Changes to a nanobody against a phage integrase SAM-like domain

The target is the N-terminal SAM-like domain of a phage integrase from Bacillota. Phage integrases are enzymes that cut and rejoin DNA. The binder is a nanobody of 116 residues, and this page follows changes made to its side chains. The structures and effects described here were computed, not measured: they are plausible, but no experiment has checked them.

Target sequence: MAIEILKDFEEYLIKEGKMQKTIISYTGDVKMFLDYLKDKGIAFNGNLNRFYITSYKDHLLKENYTISTINKKINSLNAFNQFLILNGLCHERVLAPNKDKIKIAK

Starting nanobody: EVQLVESGGGLVQAGGSLRLSCAASGSISGFREIGWYRQAPGKQRVVVASIRGYGSTEYSNSVKGRFTISRDNAKNTVYLQMNSLKPEDTAVYYCWLRQYTGGDYWGQGTQVTVSS

Residues are numbered sequentially along each chain. In the starting model, the nanobody sat across target helix residues E4 to K15 and the stretch from F83 to L89. From CDR1, binder R32 packed against target E4 and D8 and formed a salt bridge with D8. From CDR2, R52 formed salt bridges with target D8 and E11, E58 formed one with K15, and S56 lay against K15. Y54 hydrogen-bonded to E11 and packed against Y12, K15, F83 and L86. From CDR3, Y100 packed against E4, I5, D8 and L89 and hydrogen-bonded to D8 and N87, while T101 rested on M1. Framework R71 hydrogen-bonded to the backbone of L86.

Each mutant below was built on the working design, meaning the best one so far, and compared with it.

1. The first mutant combined R52->Y and G53->R, neighbours in CDR2. R52 held salt bridges with target D8 and E11; G53 only brushed L86 and N87. Per the run, the pair appeared to compromise predicted binding severely, and the starting design remained the working design. The model did not settle on a reliable placement, so the new contacts are unknown. A likely factor is that tyrosine has no positive charge to offer the two acids, though the bulky arginine next door may have contributed.

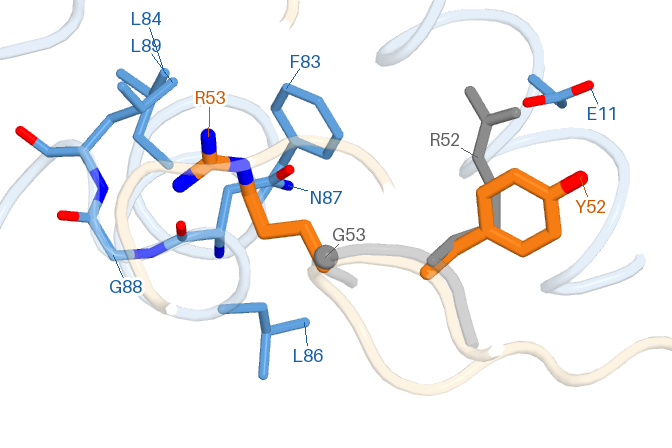
Binder changes R52->Y and G53->R laid onto the earlier pose, near target E11, L86 and N87, with old side chains gray, new ones orange and target residues blue. Here and below, any dashes link polar atoms that lie close in one sampled model; the text goes by what most predictions agree on, which may be fewer bonds.

2. The next mutant carried R52->K and S56->L, both in CDR2. R52 bridged target D8 and E11, and S56 lay against K15. Against the target, the double-changed form was predicted to perform better than the starting design, and it became the working design. K52 kept the salt bridge with E11 but not the one with D8, L56 still packed against K15, and binder E58 lost its salt bridge with K15. Lysine preserves the positive charge, and leucine adds greasy surface, but the contacts alone do not explain the gain.

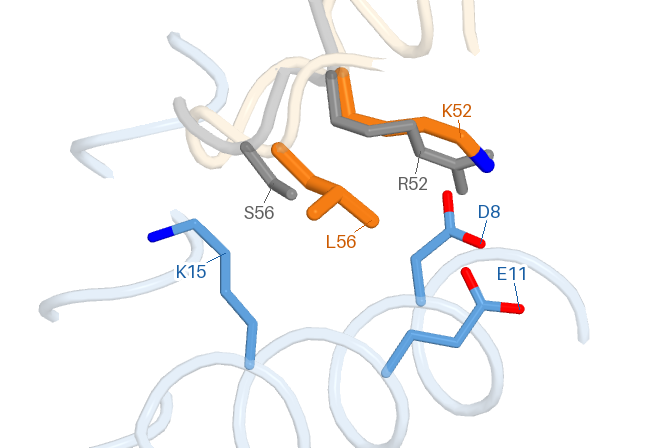
Binder changes R52->K and S56->L beside target D8, E11 and K15.

3. This mutant paired F31->Y in CDR1 with Y100->N in CDR3. F31 shared a backbone-to-backbone hydrogen bond with target N87. Y100 packed against M1, E4, I5, D8, N87 and L89, and hydrogen-bonded to D8 and N87. With both changes introduced, binding was predicted to weaken greatly, so the working design stood. No dependable pose emerged. Asparagine is polar but has no aromatic ring, which probably left much of the surface under Y100 uncovered; the share due to F31->Y is unknown.

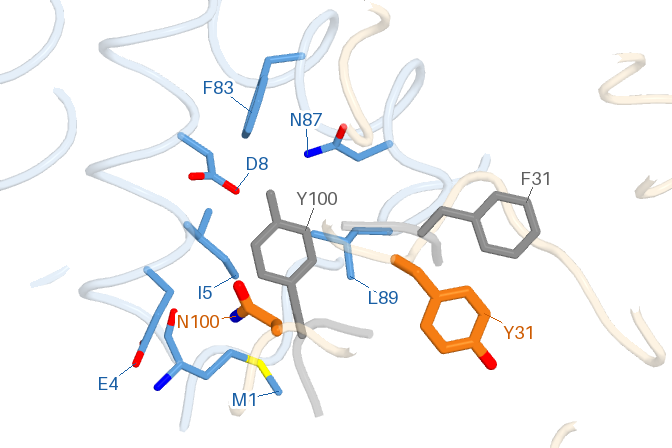
Binder changes F31->Y and Y100->N laid onto the earlier pose, near target E4, I5, D8, N87 and L89.

4. Four changes came together: S29->A and F31->I in CDR1, Y54->W in CDR2 and Y100->R in CDR3. S29 grazed target G88 and L89, and F31 held its backbone bond with N87. Y54 packed against D8, E11, Y12, K15 and F83, with a hydrogen bond to E11 and a backbone one to N87. Y100 had the broad contacts described above. Scoring the set suggested much poorer binding, and it was dropped. The model gave no trustworthy new contacts. Loss of the ring at 100 is a plausible cause, but four changes at once cannot be separated.

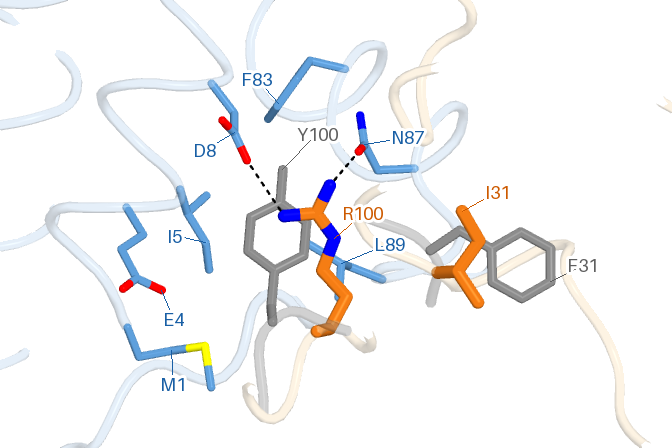
Binder changes F31->I and Y100->R near target M1, E4, I5, D8, N87 and L89.

5. Two small CDR2 changes followed: G53->A and L56->I. G53 brushed target L86 and N87, while L56 packed against K15. With the pair introduced, the predicted verdict was impairment, and the working design was kept. A53 now packed against N87, and I56 still covered K15. Elsewhere, Y54 gained contact with N87, Y100 lost its packing there, and binder E58 came close to target E11. Those two acids carry like charges, so repulsion may have contributed. Neither change was isolated.

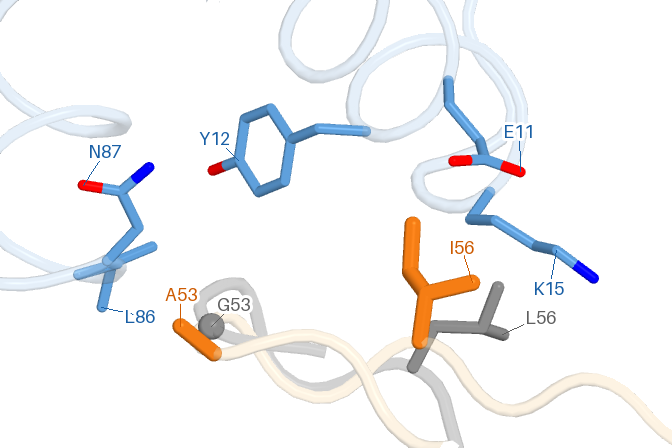
Binder changes G53->A and L56->I near target E11, Y12, K15, L86 and N87.

6. This mutant joined F31->I in CDR1 to Y54->F in CDR2. F31 made a backbone-to-backbone hydrogen bond with target N87. Y54 packed against D8, E11, Y12, K15 and F83, hydrogen-bonded to E11, and used its backbone to bond N87. The affinity annotation for the pair was a predicted improvement, and both changes were carried forward. I31 kept the backbone bond, and F54 kept all of the packing while losing both hydrogen bonds. This suggests that the ring at 54 matters more than its hydroxyl, although the credit may belong partly to I31.

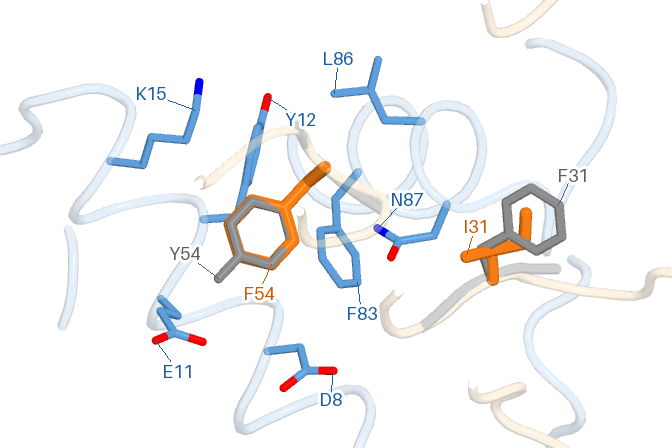
Binder changes F31->I and Y54->F beside target D8, E11, Y12, K15, F83 and N87.

7. Here R32->N in CDR1 was combined with T101->I in CDR3. R32 packed against target E4 and D8 and formed a salt bridge with D8; T101 rested on M1. Per the run, the pair appeared to compromise predicted binding, and the working design did not change. N32 hydrogen-bonded to E4 and D8, and I101 stayed on M1. Binder K52 swapped its salt bridge from E11 to D8. Neutral asparagine cannot replace arginine's charge beside these acids, which is the likeliest reason for the decline.

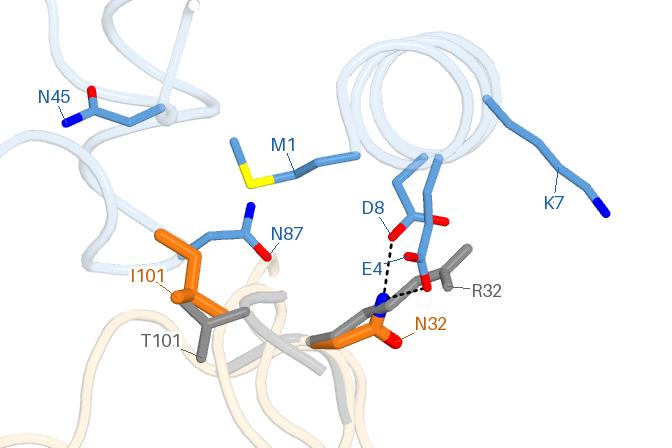
Binder changes R32->N and T101->I near target M1, E4 and D8.

8. Four CDR3 changes were tried together: Q99->L, T101->S, G103->A and D104->E. Only T101 had a steady contact, resting on target M1. Against the target, the mutant was predicted to perform on a par with the working design, which was retained. S101 merely skimmed M1, and the other three positions still had no steady contact. The likely reading is that this edge of CDR3 contributes little, so modest changes there cost little.

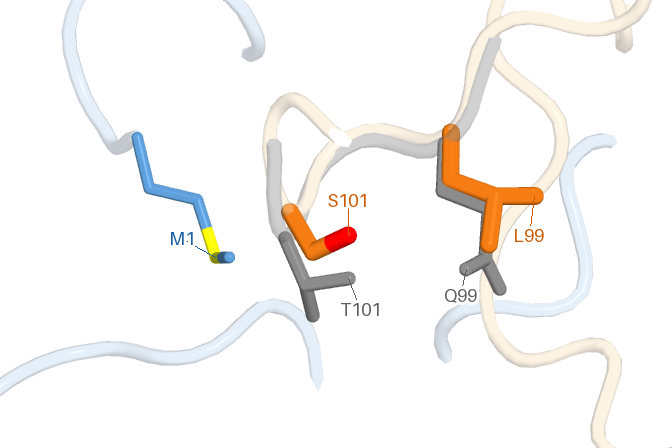
Binder changes Q99->L and T101->S near target M1.

9. This mutant carried G53->R in CDR2 and Y100->R in CDR3. G53 brushed target L86 and N87. Y100 packed against I5, D8, N87 and L89 and hydrogen-bonded to D8 and N87. With both arginines introduced, binding was expected to weaken greatly, and the mutant was set aside. The complex could not be placed reliably. Arginine's positive charge might suit D8, but it lacks the flat aromatic ring that covered I5 and L89. The blame is shared with G53->R.

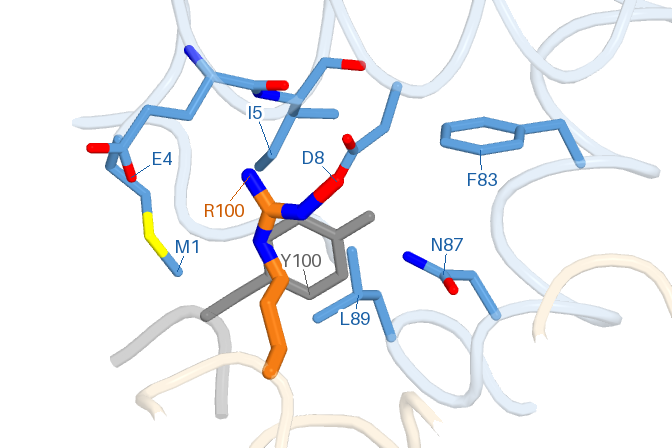
Binder change Y100->R near target E4, I5, D8, N87 and L89.

10. Two adjacent CDR2 changes were K52->R and G53->A. K52 formed a salt bridge with target E11, and G53 brushed L86 and N87. Scoring the pair suggested much poorer predicted binding, so K52 and G53 stayed. The modelled pose was too uncertain to read. Lysine and arginine are both positively charged, so charge alone does not explain the result.

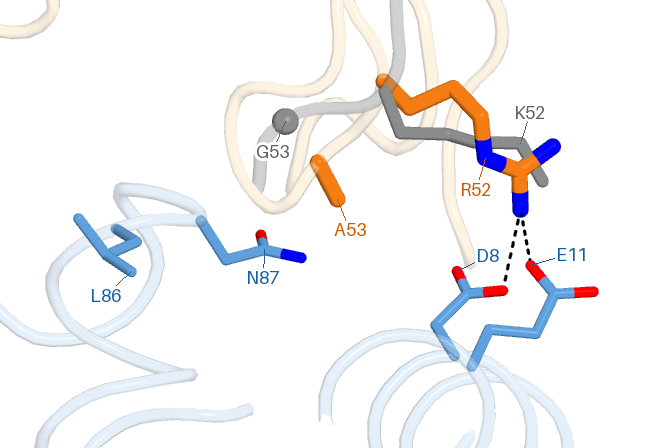
Binder changes K52->R and G53->A near target D8, E11, L86 and N87.

11. G30->N in CDR1 was tried with Y100->S in CDR3. G30 lightly touched target N87, G88 and L89, and Y100 still packed against I5, D8, N87 and L89 with hydrogen bonds to D8 and N87. With the pair introduced, the predicted verdict was severe impairment, and the working design held. No firm contacts could be assigned. Serine is small and has no ring, so it probably could not fill the space left by tyrosine; the effect of N30 remains unclear.

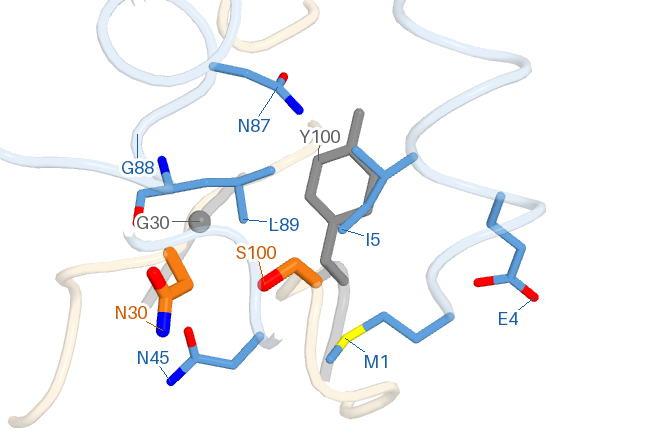
Binder changes G30->N and Y100->S near target M1, E4, I5, N87, G88 and L89.

12. Four changes were made together: I28->T, S29->Y and E33->V in CDR1, and Q99->K in CDR3. S29 grazed target G88 and L89; the other three had no steady contact. The affinity annotation was a predicted improvement, and all four were carried forward. Y29 packed against L89, and its side chain hydrogen-bonded to the backbone of N45 and L89. K52 now bridged D8 as well as E11, and the backbone of G53 bonded N87. In exchange, I31 lost its backbone bond with N87, and Y100 lost its packing there. Tyrosine's larger, aromatic side chain is the likeliest contributor, but it was not tested alone.

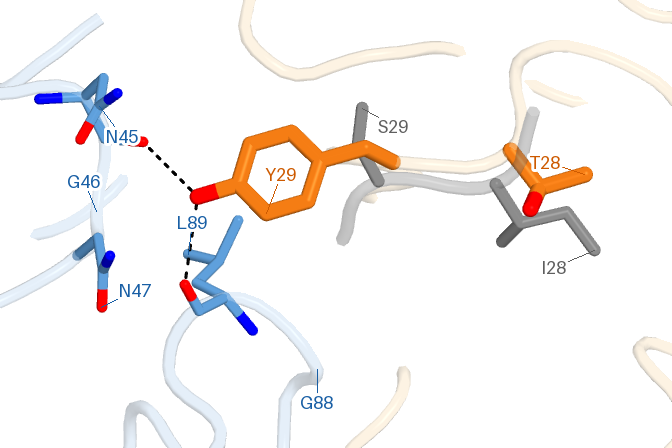
Binder changes I28->T and S29->Y near target N45, G46, N47, G88 and L89.

13. This mutant combined R32->Y in CDR1 with G53->R in CDR2. R32 packed against target E4 and D8 with a salt bridge to D8, and the backbone of G53 hydrogen-bonded to N87. Per the run, the pair appeared to compromise predicted binding severely, and neither change was kept. The new arrangement could not be resolved. Tyrosine lacks the positive charge that R32 offered D8, a probable part of the loss, with G53->R a possible partner in it.

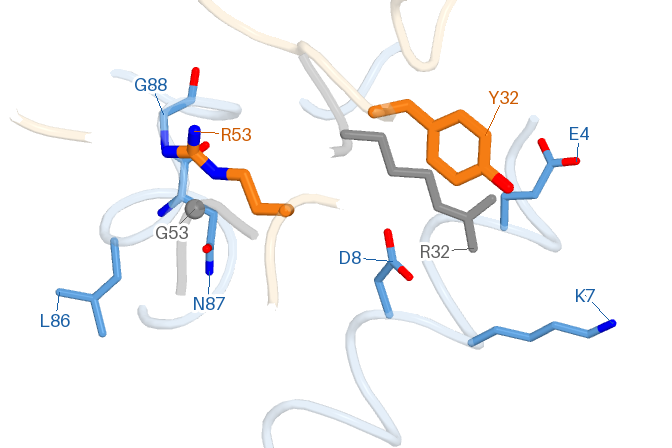
Binder changes R32->Y and G53->R near target E4, D8, L86 and N87.

14. Four changes spanned all three loops: G30->A, G55->W, L56->V and Y100->M. G30 touched target L89 lightly, G55 did the same to K15, and L56 packed against E11. Y100 packed against M1, E4, I5, D8 and L89 and hydrogen-bonded to D8 and N87. Against the target, this form was predicted to perform far worse than the working design, which stayed in place. The model offered no reliable pose. Methionine is greasy but not aromatic, so it may be a poor stand-in for Y100, though the bulky W55 could matter as much.

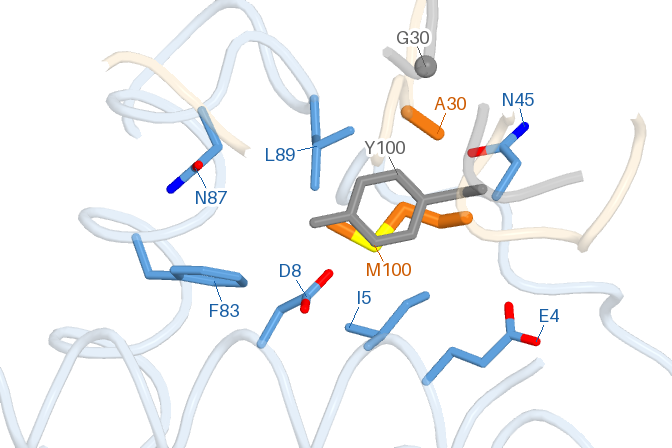
Binder changes G30->A and Y100->M near target E4, I5, D8, N87 and L89.

15. F54->I in CDR2 was paired with T101->S in CDR3. F54 packed against target D8, E11, Y12 and F83, while T101 only skimmed M1. With both introduced, binding was predicted to weaken, and the working design was kept. I54 packed against Y12, F83 and N87 but no longer against D8 or E11; S101 still skimmed M1, and the G53 backbone bond to N87 disappeared. Isoleucine is hydrophobic but lacks the ring. T101->S had been part of a neutral set earlier, which points to position 54 without proving it.

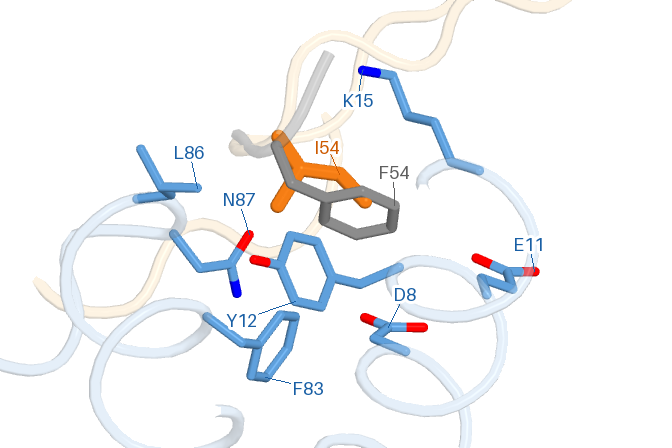
Binder change F54->I near target D8, E11, Y12, F83 and N87.

16. The changes here were G30->S, G53->I, Y100->R and T101->Y. G30 lightly touched target L89, the backbone of G53 bonded N87, and T101 skimmed M1. Y100 packed against M1, E4, I5, D8 and L89, with hydrogen bonds to D8 and N87. Scoring the set suggested much poorer predicted binding, and none of it was adopted. Its contacts could not be determined. Losing the aromatic side chain at 100 is again a reasonable suspect, but the other three changes obscure its share.

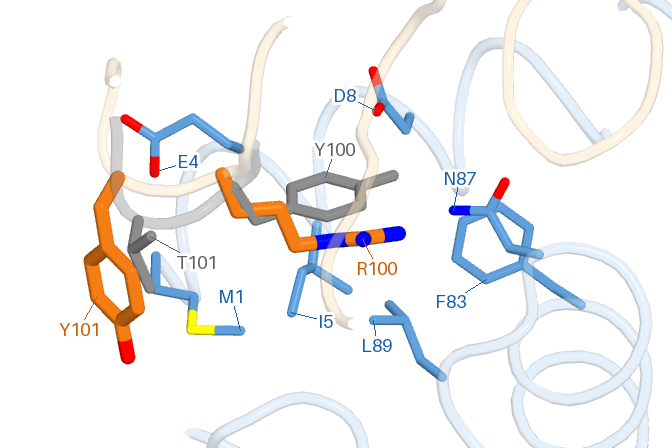
Binder changes Y100->R and T101->Y laid onto the earlier pose, near target M1, E4, I5, D8, N87 and L89.

17. I31->F in CDR1 was joined to K52->R in CDR2. I31 lightly touched target N87, and K52 packed against D8 while bridging D8 and E11. With the pair introduced, the predicted verdict was severe impairment, so I31 and K52 remained. R52 kept both salt bridges, and F31 still touched N87. However, Y29 lost its bond to the N45 backbone, R32 its packing on D8, and G53 its backbone bond to N87. There were gains too, including F54 against L86, so the contacts do not fully explain so large a drop.

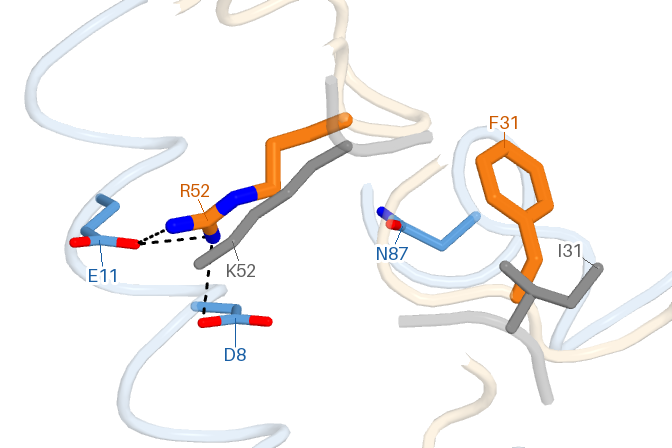
Binder changes I31->F and K52->R near target D8, E11 and N87.

18. R32->Y in CDR1 came with L56->W in CDR2. R32 packed against target E4 and D8 and bridged D8, and L56 packed against E11. The affinity annotation was a large predicted decline from the working design, which was left as it was. Y32 packed only against D8, without a salt bridge, and W56 spread over E11, I14 and K15. Y29 also lost its bond to the N45 backbone. The missing charge at 32 is the likeliest reason; the wider contact at 56 did not make up for it.

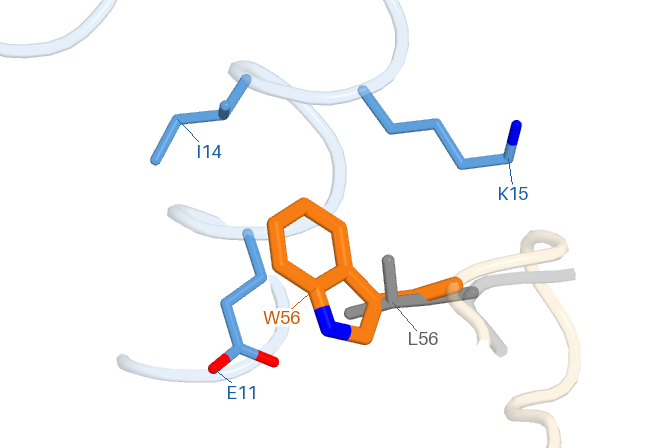
Binder change L56->W near target E11, I14 and K15.

19. Two neighbouring CDR2 changes were G55->L and L56->F. G55 lightly touched target K15, and L56 packed against E11. Per the run, the pair appeared to compromise predicted binding severely, and neither change was taken up. L55 packed against Y12 and L86, and F56 moved to K15. Binder F54 gained L86 and N87 but lost E11 and Y12, and G53 lost its backbone bond to N87. The added bulk may have displaced F54, though the two changes cannot be separated.

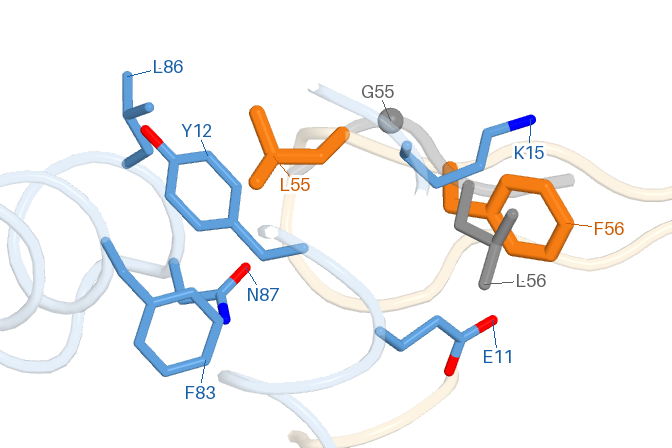
Binder changes G55->L and L56->F near target E11, Y12, K15, L86 and N87.

The overall best was therefore the mutant from paragraph 12, which also holds the gains from paragraphs 2 and 6. It was predicted to bind far better than the starting design, with moderate confidence in its modelled interface.

Final nanobody: EVQLVESGGGLVQAGGSLRLSCAASGSTYGIRVIGWYRQAPGKQRVVVASIKGFGLTEYSNSVKGRFTISRDNAKNTVYLQMNSLKPEDTAVYYCWLRKYTGGDYWGQGTQVTVSS

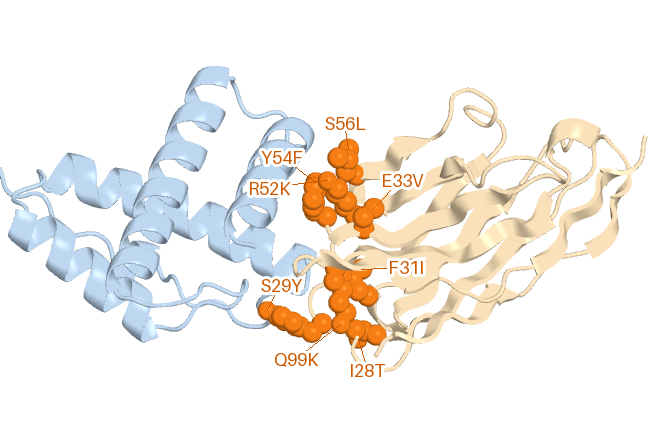
The whole final complex, with the target pale blue, the binder pale orange and the side chains that differ from the start shown as orange spheres.

What this target wants from a binder

The predictions favor positive charge facing the acidic helix residues D8 and E11. At binder position 32, arginine was never bettered: asparagine and tyrosine both came in losing pairs. At 52, lysine is favored. Arginine there bridged the same acids yet fell in losing pairs, so a salt bridge is not enough by itself.

They also favor aromatic rings at two places. Tyrosine at 100 covers I5 and L89 while bonding D8 and N87; asparagine, serine, methionine and arginine all came in heavily losing sets. Phenylalanine at 54 suits the surface around Y12 and F83, while isoleucine and tryptophan came in losing ones. Tyrosine at 29 is a promising third, reaching L89 and the N45 backbone, though its benefit was never isolated.

At 56, leucine is the safest choice: isoleucine, valine, tryptophan and phenylalanine all came in losing sets. Glycine is best kept at 53, where its backbone can reach N87, and probably at 55, where only bulky replacements were tried. Position 30 remains open, because every change there came with the loss of Y100. The end of CDR3 tolerates modest changes, but offers little to gain.

Above all, the predictions advise against removing the ring at 100 or the charge at 32, and against adding bulk at 53. They also warn that more contact in one spot does not guarantee a better design if contacts elsewhere are lost.